Client: The target is a DUF3795 domain-containing protein from Archaea, possibly just one domain of it, and the binder is an antibody Fv.

Target sequence: MSNLFSPCGINCAACPWYKGEMEPQCAGCYAVEGKPFWGTCEAFSCAAEHGVEHCGLCSDFPCREFMTRYDPREGPENALMRAGLLAYRAKYGDEEALELLEKAESYEKPE

Starting design: VH: QVQLVQSGAEVKKPGASVKVSCKASGYNSTGYLIHWVRQAPGQGLEWMGYIVANNDTAKYNEKFRGKATMTSDTSASTAYMELSSLRSDDTAVYYCARFTFSTLNFYYWGQGTTVTVSS VL: DIVMTQSPSTLSASVGDRVTITCKASQDVSKRLAWYQQKPGKAPKLLISDATKLASGVPSRFSGSGSGTEFTLTISSLQPDDFATYFCQQNYKNLLTFGQGTKLEIK

Backbone model:
């Protein structure tokens, strides 16, 4: 089974592209070896070149390339959140990081 | 700043063909999905299909299968849509739009290309 | 095909009014719904993504709600710039489809 926690901090199991809610469907970053339907993922390639499973394990992380890779219309908020998640993942492992991510994605703020 | 710049307006006779271009520039301008959407005069928006520029895979709305042909030139960051055997009801504005992975929708649209088919 | 039905087709309103436009999907589309504004001669402009998420640079008077099959776009206090045509669009698998549009006209 492919790892569903991507090198750049995305939970594929919750991703609309993986779940088939979008076209074309994505098989997950490790299954396609960083070559998803939309092109070549630079974050995956970079992690592989540095010999790490994910960006959080890279000695250069958080790097300028990661922190500035965002759509200008959306700004850096998502990159900041994933950087924190990857740092947590690097220290406490995949299971704890995925659990925190799942909680964050389903969190309903009290009124 | 991402921009999608389309080729200029076209006036064609019935039976001709037309090829519309959509050049992407700026952030992440290569290797992505380009959708084509048309809008006939006074009408709503109609999805025609998309092309995956990286591997030339296209998916068509069945209504336009055989009418539209979508291709791309990744080295030029340009997507193309060719309409064949033009009829007067092909008169419309044709938009390209780039699907944005992070937002799962279309922030970026071309300016539109008006194709007029008249005898 | 997933059919998107908007109501109303035309809406007359005055500056300052609160308006609501609804969009119904023929089947469950989860939160895969967007709202667009279009002015004559211009490409559509994204207002709301993922049913509820306000797009960058869009004024906070716009809001979206709903999931599954029923969705609402609300403008809390109309401004002169808001008179335009509005479209919902689903992007759930296999086909993208648009609602037929709602023309918002000055009363």
């Amino acid at each position: 089974m492919s790892n569903l926690f991507s090198p750049c901090g995305i939970n594929c199991a919750a991703c609309p592209w993986y779940k088939g809610e979008m076209e074309p469907q994505c098989a997950g970053c490790y299954a396609v070896e960083g070559k998803p339907f939309w092109g070549t993922c630079e974050a995956f390639s970079c992690a592989a070149e540095h010999g790490v499973e994910h960006c959080g394990l890279c000695s250069d992380f958080p790097c300028r390339e990661f922190m500035t890779r965002y759509d200008p219309r959306e700004g850096p908020e998502n990159a900041l959140m994933r950087a924190g998640l990857l740092a947590y993942r690097a220290k406490y492992g995949d299971e704890e990081a995925l659990e925190l991510l799942e909680k964050a994605e389903s969190y309903e703020k009290p009124e | 700043q991402v921009q999608l710049v389309q080729s200029g307006a076209e006036v064609k006779k019935p039976g001709a063909s037309v090829k519309v271009s959509c050049k992407a520039s700026g952030y992440n301008s290569t290797g992505y999905l380009i959708h084509w959407v048309r809008q006939a005069p006074g009408q709503g928006l109609e999805w025609m299909g998309y092309i995956v520029a990286n591997n030339d895979t296209a998916k068509y709305n069945e209504k336009f299968r055989g009418k539209a042909t979508m291709t791309s030139d990744t080295s030029a960051s340009t997507a193309y849509m060719e309409l064949s055997s033009l009829r007067s009801d092909d008169t419309a504005v044709y938009y390209c739009a780039r699907f944005t992975f992070s937002t799962l929708n279309f922030y970026y649209w071309g300016q539109g290309t008006t194709v007029t088919v008249s005898s | 095909d997933i059919v998107m039905t908007q109501s109303p087709s035309t809406l007359s309103a005055s500056v300052g009014d609160r308006v609501t436009i609804t969009c119904k999907a023929s089947q469950d589309v989860s939160k895969r719904l967007a709202w667009y504004q279009q002015k004559p001669g211009k490409a559509p402009k994204l207002l709301i993504s993922d049913a509820t998420k306000l797009a960058s640079g869009v004024p906070s008077r716009f809001s979206g709600s709903g999931s599954g099959t029923e969705f609402t776009l609300t403008i809390s206090s109309l401004q002169p710039d808001d008179f335009a045509t509005y479209f919902c669009q689903q992007n759930y698998k296999n086909l993208l489809t648009f609602g037929q549009g709602t023309k918002l006209e000055i009363k």

What is the site like?

Consultant: It combines helical P16 and W17 with loop residues: G20 to P24, including acidic E21 and E23; aromatic F37 and W38; and Y70 to E74, where R73 lies between acidic D71 and E74. Binder residues are marked HC or LC for heavy or light chain, target residues are unmarked, and numbering is sequential along each chain. All structures and binding outcomes here are computed, not measured.

Client: HC Y108, in CDR-H3, hydrogen-bonds to D71 and rests against D71 and R73. If I drop HC Y108→F, am I missing a better binder?

Consultant: No, predicted binding declines, so the starting design remains the working design. No reliable pose emerges, though losing the hydroxyl's bond to D71 may contribute.

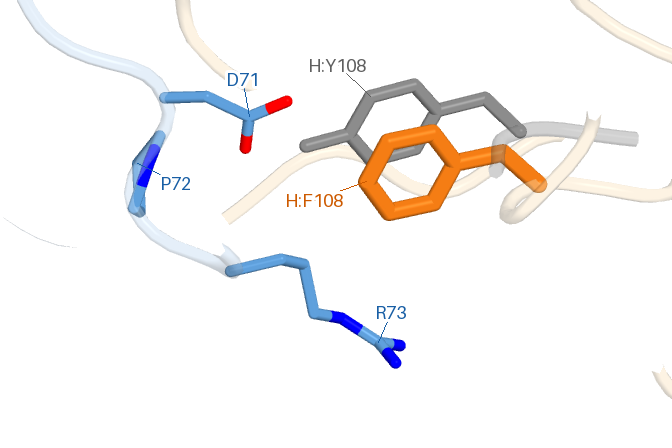
HC Y108→F beside D71, P72 and R73, with the old side chain gray, the new orange and target residues blue. Here and below, any dashes link polar atoms that lie close in one sampled model; the text counts only contacts that most of the models share.

Client: In that loop, HC T100 grazes D71, HC N105 has no steady contact, and HC Y108 meets D71 and R73. Is HC T100→Y/N105→K/Y108→D a gain, a loss or neutral?

Consultant: A predicted gain, and the new working design. HC Y100 hydrogen-bonds to R73, while HC K105 forms a salt bridge with E74 and HC D108 with R73. Elsewhere, hydrogen bonds appear to W17, E21 and W38, and some packing goes. Complementary charges probably help, but this mutant can't assign credit to one change.

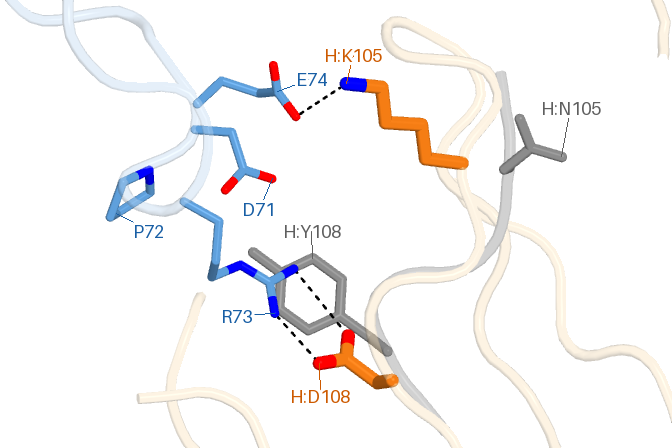
HC N105→K/Y108→D with D71, P72, R73 and E74.

Client: LC Y92, in CDR-L3, lies against E21. Does LC Y92→K make the association less stable?

Consultant: Yes, far less in the prediction, with no dependable pose. Lysine could complement E21's charge, but the ring's broad packing surface may matter more.

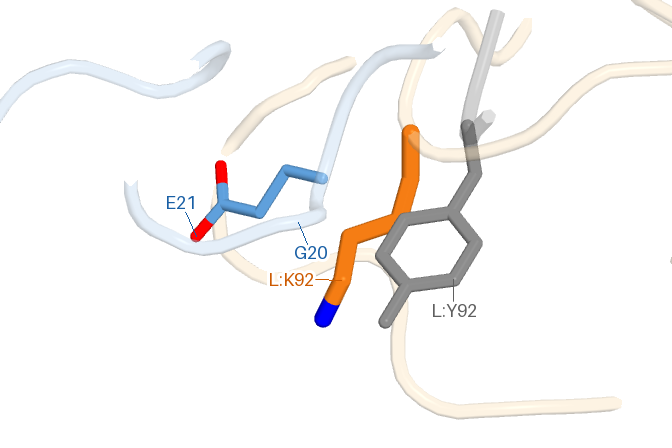
LC Y92→K, overlaid on the earlier design's pose, near G20 and E21.

Client: Can I order LC Y92→R, at that same E21 contact, without worrying about binding?

Consultant: No, binding is expected to drop sharply, and the pose is uncertain. Even a flat, positive group seems a poor substitute for tyrosine.

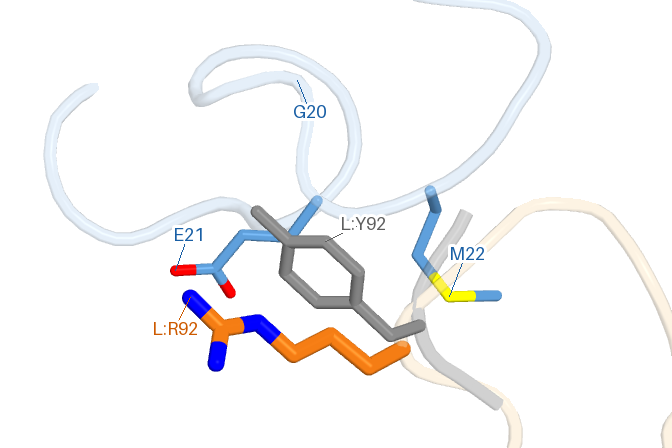
LC Y92→R with G20, E21 and M22.

Client: HC N54, in CDR-H2, hydrogen-bonds to W38's backbone. Does binding survive HC N54→Q intact?

Consultant: Yes, predicted binding holds. The longer amide packs against W38 instead, perhaps an even trade. The working design keeps asparagine.

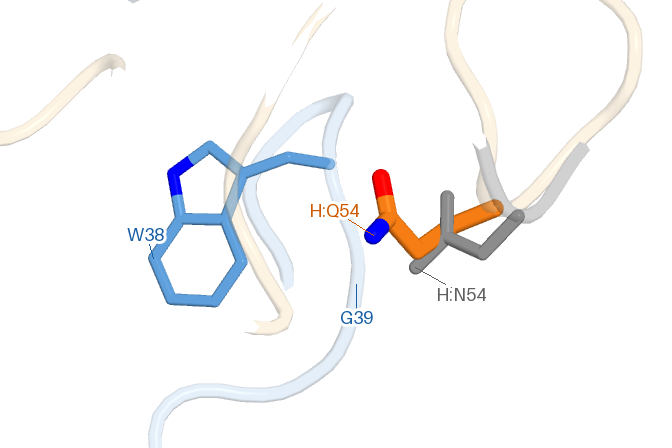
HC N54→Q beside W38 and G39.

Client: LC K93, in CDR-L3, hydrogen-bonds to the backbones of G20 and E21, and meets E23 through packing and a salt bridge. Would skipping LC K93→S cost me a better binder?

Consultant: No, skip it; predicted binding falls steeply, without a trustworthy pose. Serine presumably lacks the reach and charge to hold E23.

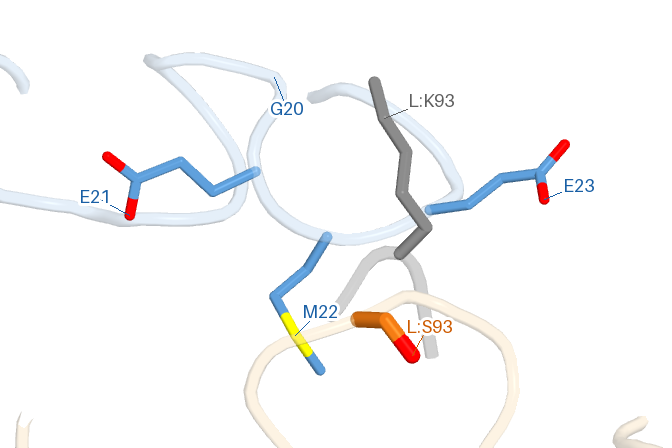
LC K93→S with G20, E21, M22 and E23.

Client: HC Y100 hydrogen-bonds to R73. How would you label HC Y100→S: gain, loss or neutral?

Consultant: Neutral, as modelled, so tyrosine stays. Serine makes no steady contact, while HC S29 gains a hydrogen bond to E42. The tyrosine may be dispensable to the triple mutant's gain.

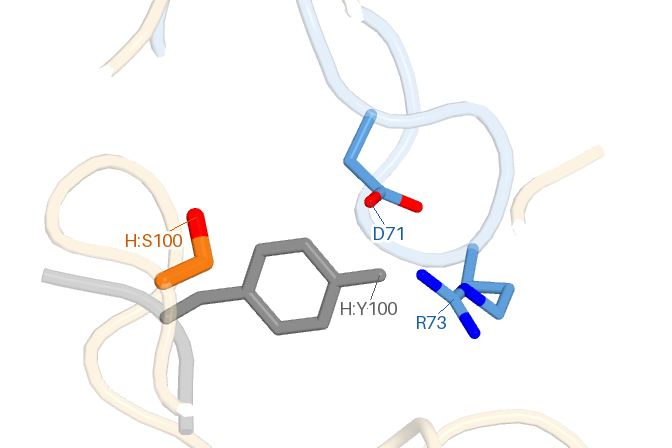
HC Y100→S near D71 and R73.

Client: Back at the tyrosine against E21, does LC Y92→S destabilize the complex?

Consultant: Yes, the modelled association is less stable. Serine has no lasting contact, and LC S30 loses its hydrogen bond to E21. This again suggests that the ring matters.

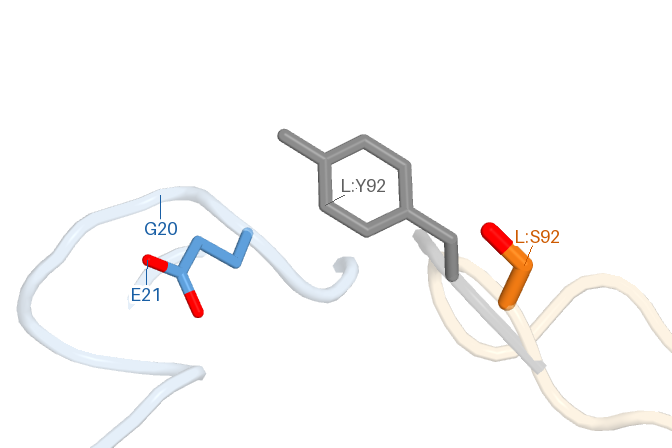
LC Y92→S beside G20 and E21.

Client: LC R32, in CDR-L1, packs against P16 and E21 and forms a salt bridge with E21. Is LC R32→K safe to order?

Consultant: No, expect much weaker binding. No convincing pose appears despite the retained charge, so arginine's reach and flat, hydrogen-bonding tip probably count.

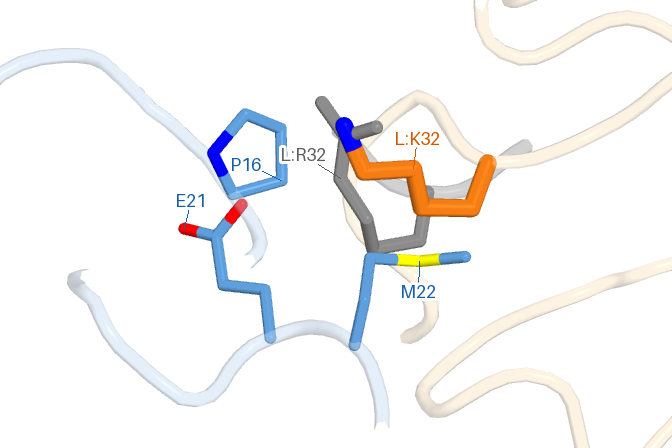
LC R32→K with P16, E21 and M22.

Client: LC S56, in CDR-L2, only brushes R73. Does binding withstand LC S56→D?

Consultant: Yes, it is predicted to stay about the same. Aspartate also just brushes R73, perhaps too peripherally to pair with it. The change isn't kept.

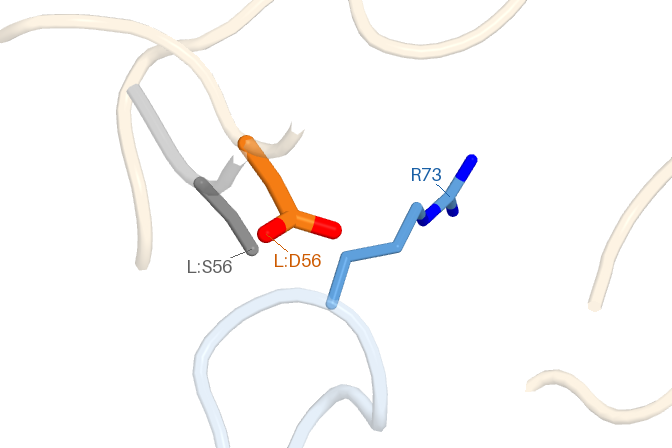
LC S56→D near R73.

Client: LC R32→E replaces the arginine contacting P16 and E21. Would leaving it out mean missing an improvement?

Consultant: No, computed binding is far worse. The pose is unresolved, but an acid facing E21 would plausibly turn attraction into repulsion.

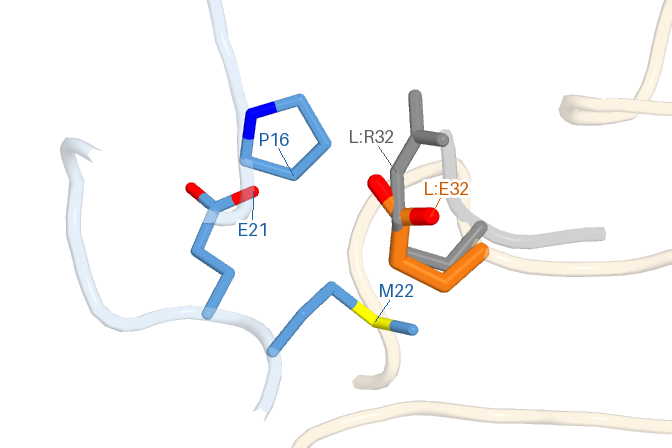
LC R32→E with P16, E21 and M22.

Client: And LC R32→S, at those same contacts: gain, loss or neutral?

Consultant: A large predicted loss, again without a reliable pose. Positive, negative and small neutral replacements all suffer, which points to arginine's combination of shape and charge.

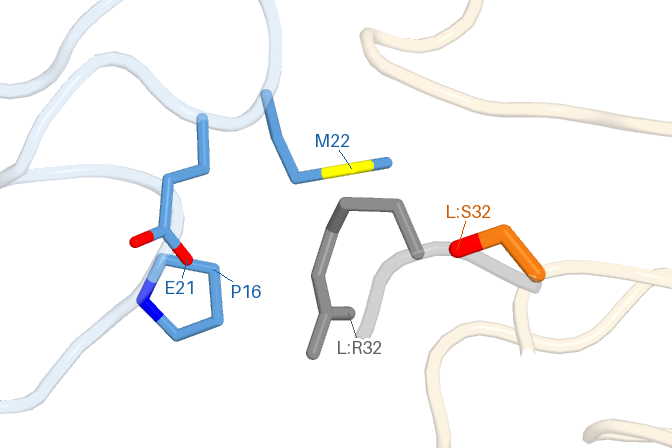
LC R32→S with P16, E21 and M22.

Client: LC N91, in CDR-L3, sits against M22. Does LC N91→I loosen the association?

Consultant: Yes, in the prediction it does. Although more hydrophobic, isoleucine scarcely reaches M22, and HC L104 loses its M22 contact too. The branched side chain may fit poorly, outweighing new heavy-chain bonds to E23.

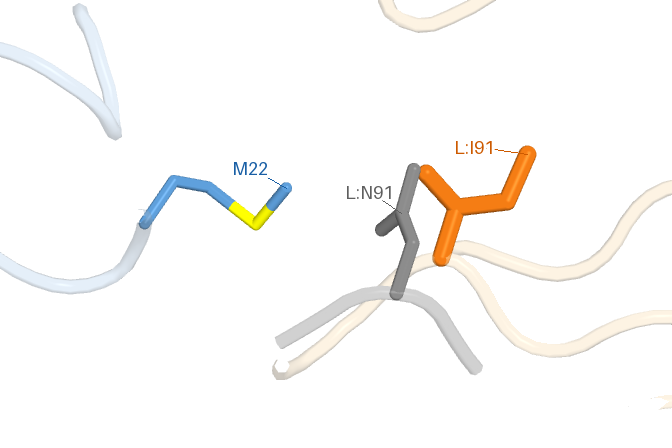
LC N91→I beside M22.

Client: HC K105 has a salt bridge to E74. Can I order HC K105→Q without risking binding?

Consultant: No, binding is expected to weaken. Neutral glutamine finds no steady partner, and HC Y100's bond to R73 disappears. Lysine's charge thus seems to contribute to the triple mutant's gain.

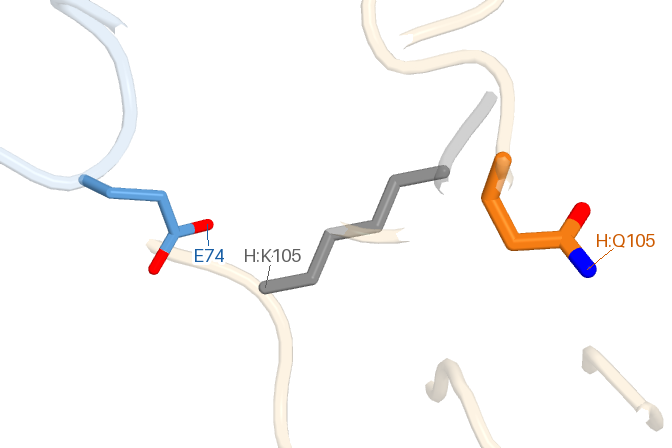
HC K105→Q near E74.

Client: HC L33, in CDR-H1, makes only glancing contact with F37. Does binding come through HC L33→F intact?

Consultant: Yes, and it is predicted to improve, so the change joins the working design. Phenylalanine reaches W17, P24 and F37, probably filling nonpolar space that leucine leaves open.

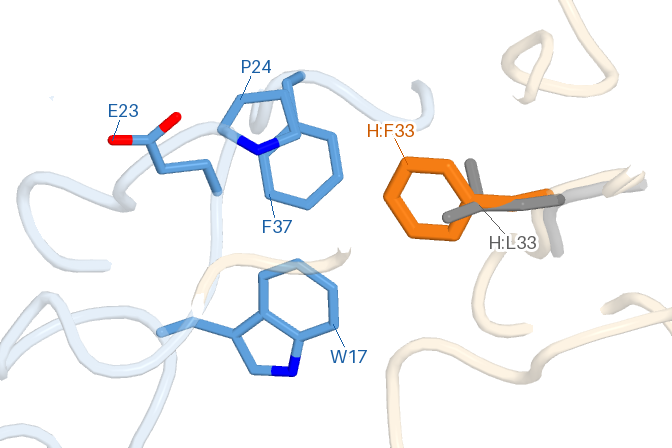
HC L33→F among W17, E23, P24 and F37.

Client: HC Y107, in CDR-H3, lies against R73 and E74 and hydrogen-bonds to E74. If I cut HC Y107→K from the panel, do I miss a better binder?

Consultant: Yes, keep it; predicted binding improves, and the working design takes it on. Lysine still packs against R73 and forms a salt bridge with E74, which likely suits that acid better than a neutral hydrogen bond. Framework residue HC Q3 also gains a hydrogen bond to R73.

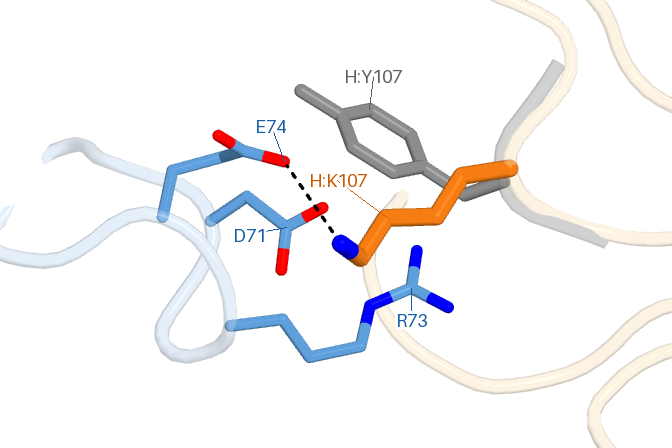
HC Y107→K with D71, R73 and E74.

Client: LC Y92 still rests on E21. In this working design, is LC Y92→K a gain, a loss or neutral?

Consultant: Again a large predicted loss, with no credible pose. The heavy-chain gains apparently can't make up for this change.

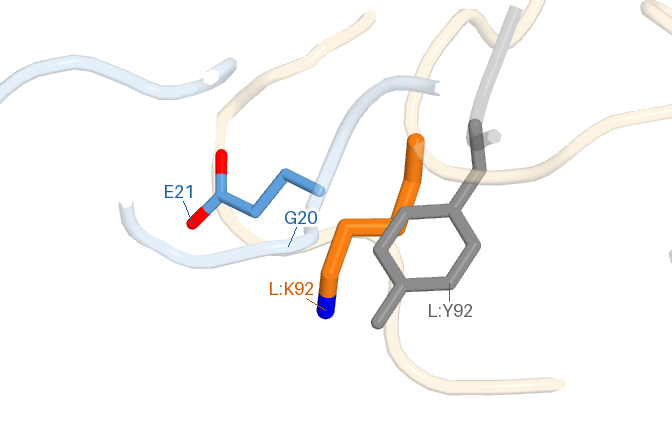
LC Y92→K, overlaid on the earlier design's pose, near G20 and E21.

Client: HC F101, in CDR-H3, contacts W17, F37 and W38, and its backbone hydrogen-bonds to W17. Does HC F101→Y make the complex less stable?

Consultant: No, computed stability is about the same. Those contacts persist, suggesting that the hydroxyl is tolerated but adds little. Phenylalanine stays.

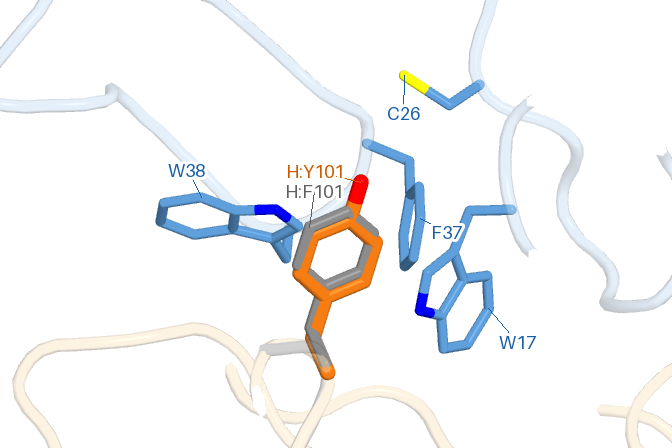
HC F101→Y among W17, C26, F37 and W38.

Client: Which design is best overall?

Consultant: The one carrying HC L33→F/T100→Y/N105→K/Y107→K/Y108→D, with the light chain unchanged. It is predicted to bind far better than the start, with a confidently modelled interface.

Final design: VH: QVQLVQSGAEVKKPGASVKVSCKASGYNSTGYFIHWVRQAPGQGLEWMGYIVANNDTAKYNEKFRGKATMTSDTSASTAYMELSSLRSDDTAVYYCARFYFSTLKFKDWGQGTTVTVSS VL: DIVMTQSPSTLSASVGDRVTITCKASQDVSKRLAWYQQKPGKAPKLLISDATKLASGVPSRFSGSGSGTEFTLTISSLQPDDFATYFCQQNYKNLLTFGQGTKLEIK

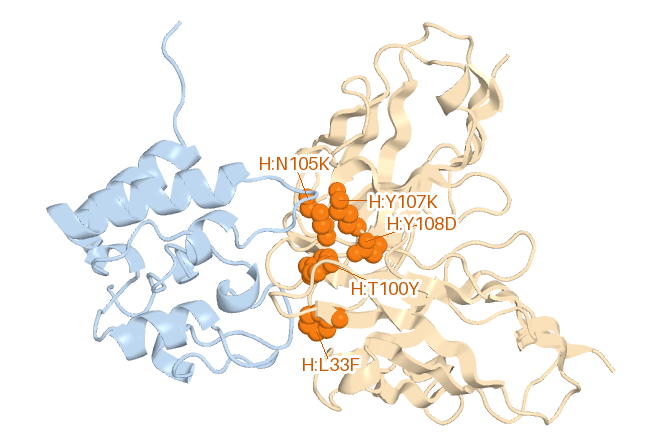
The whole final complex, with the target pale blue, the binder pale orange and side chains that differ from the start as orange spheres.

Client: So what does this target want from a binder?

Consultant: Around W17, P24, F37 and W38, the predictions favor aromatic packing: phenylalanine at HC 33, and phenylalanine or tyrosine at HC 101. HC F99 and HC L104 also cover W17, though no mutant tests them.

At R73 and E74, they favor complementary charges: lysines at HC 105 and HC 107 facing E74. HC D108 pairs with R73, but its own contribution isn't isolated.

Along G20 to E23, they favor keeping LC R32, LC N91, LC Y92 and LC K93, where shape appears to matter alongside charge. HC 54, HC 100 and LC 56 tolerate the changes tried.

They argue against neutralizing HC K105, shortening LC K93, putting isoleucine at LC 91, treating lysine as equivalent to LC R32, or trading the ring of LC Y92 for a positive charge just because E21 is nearby.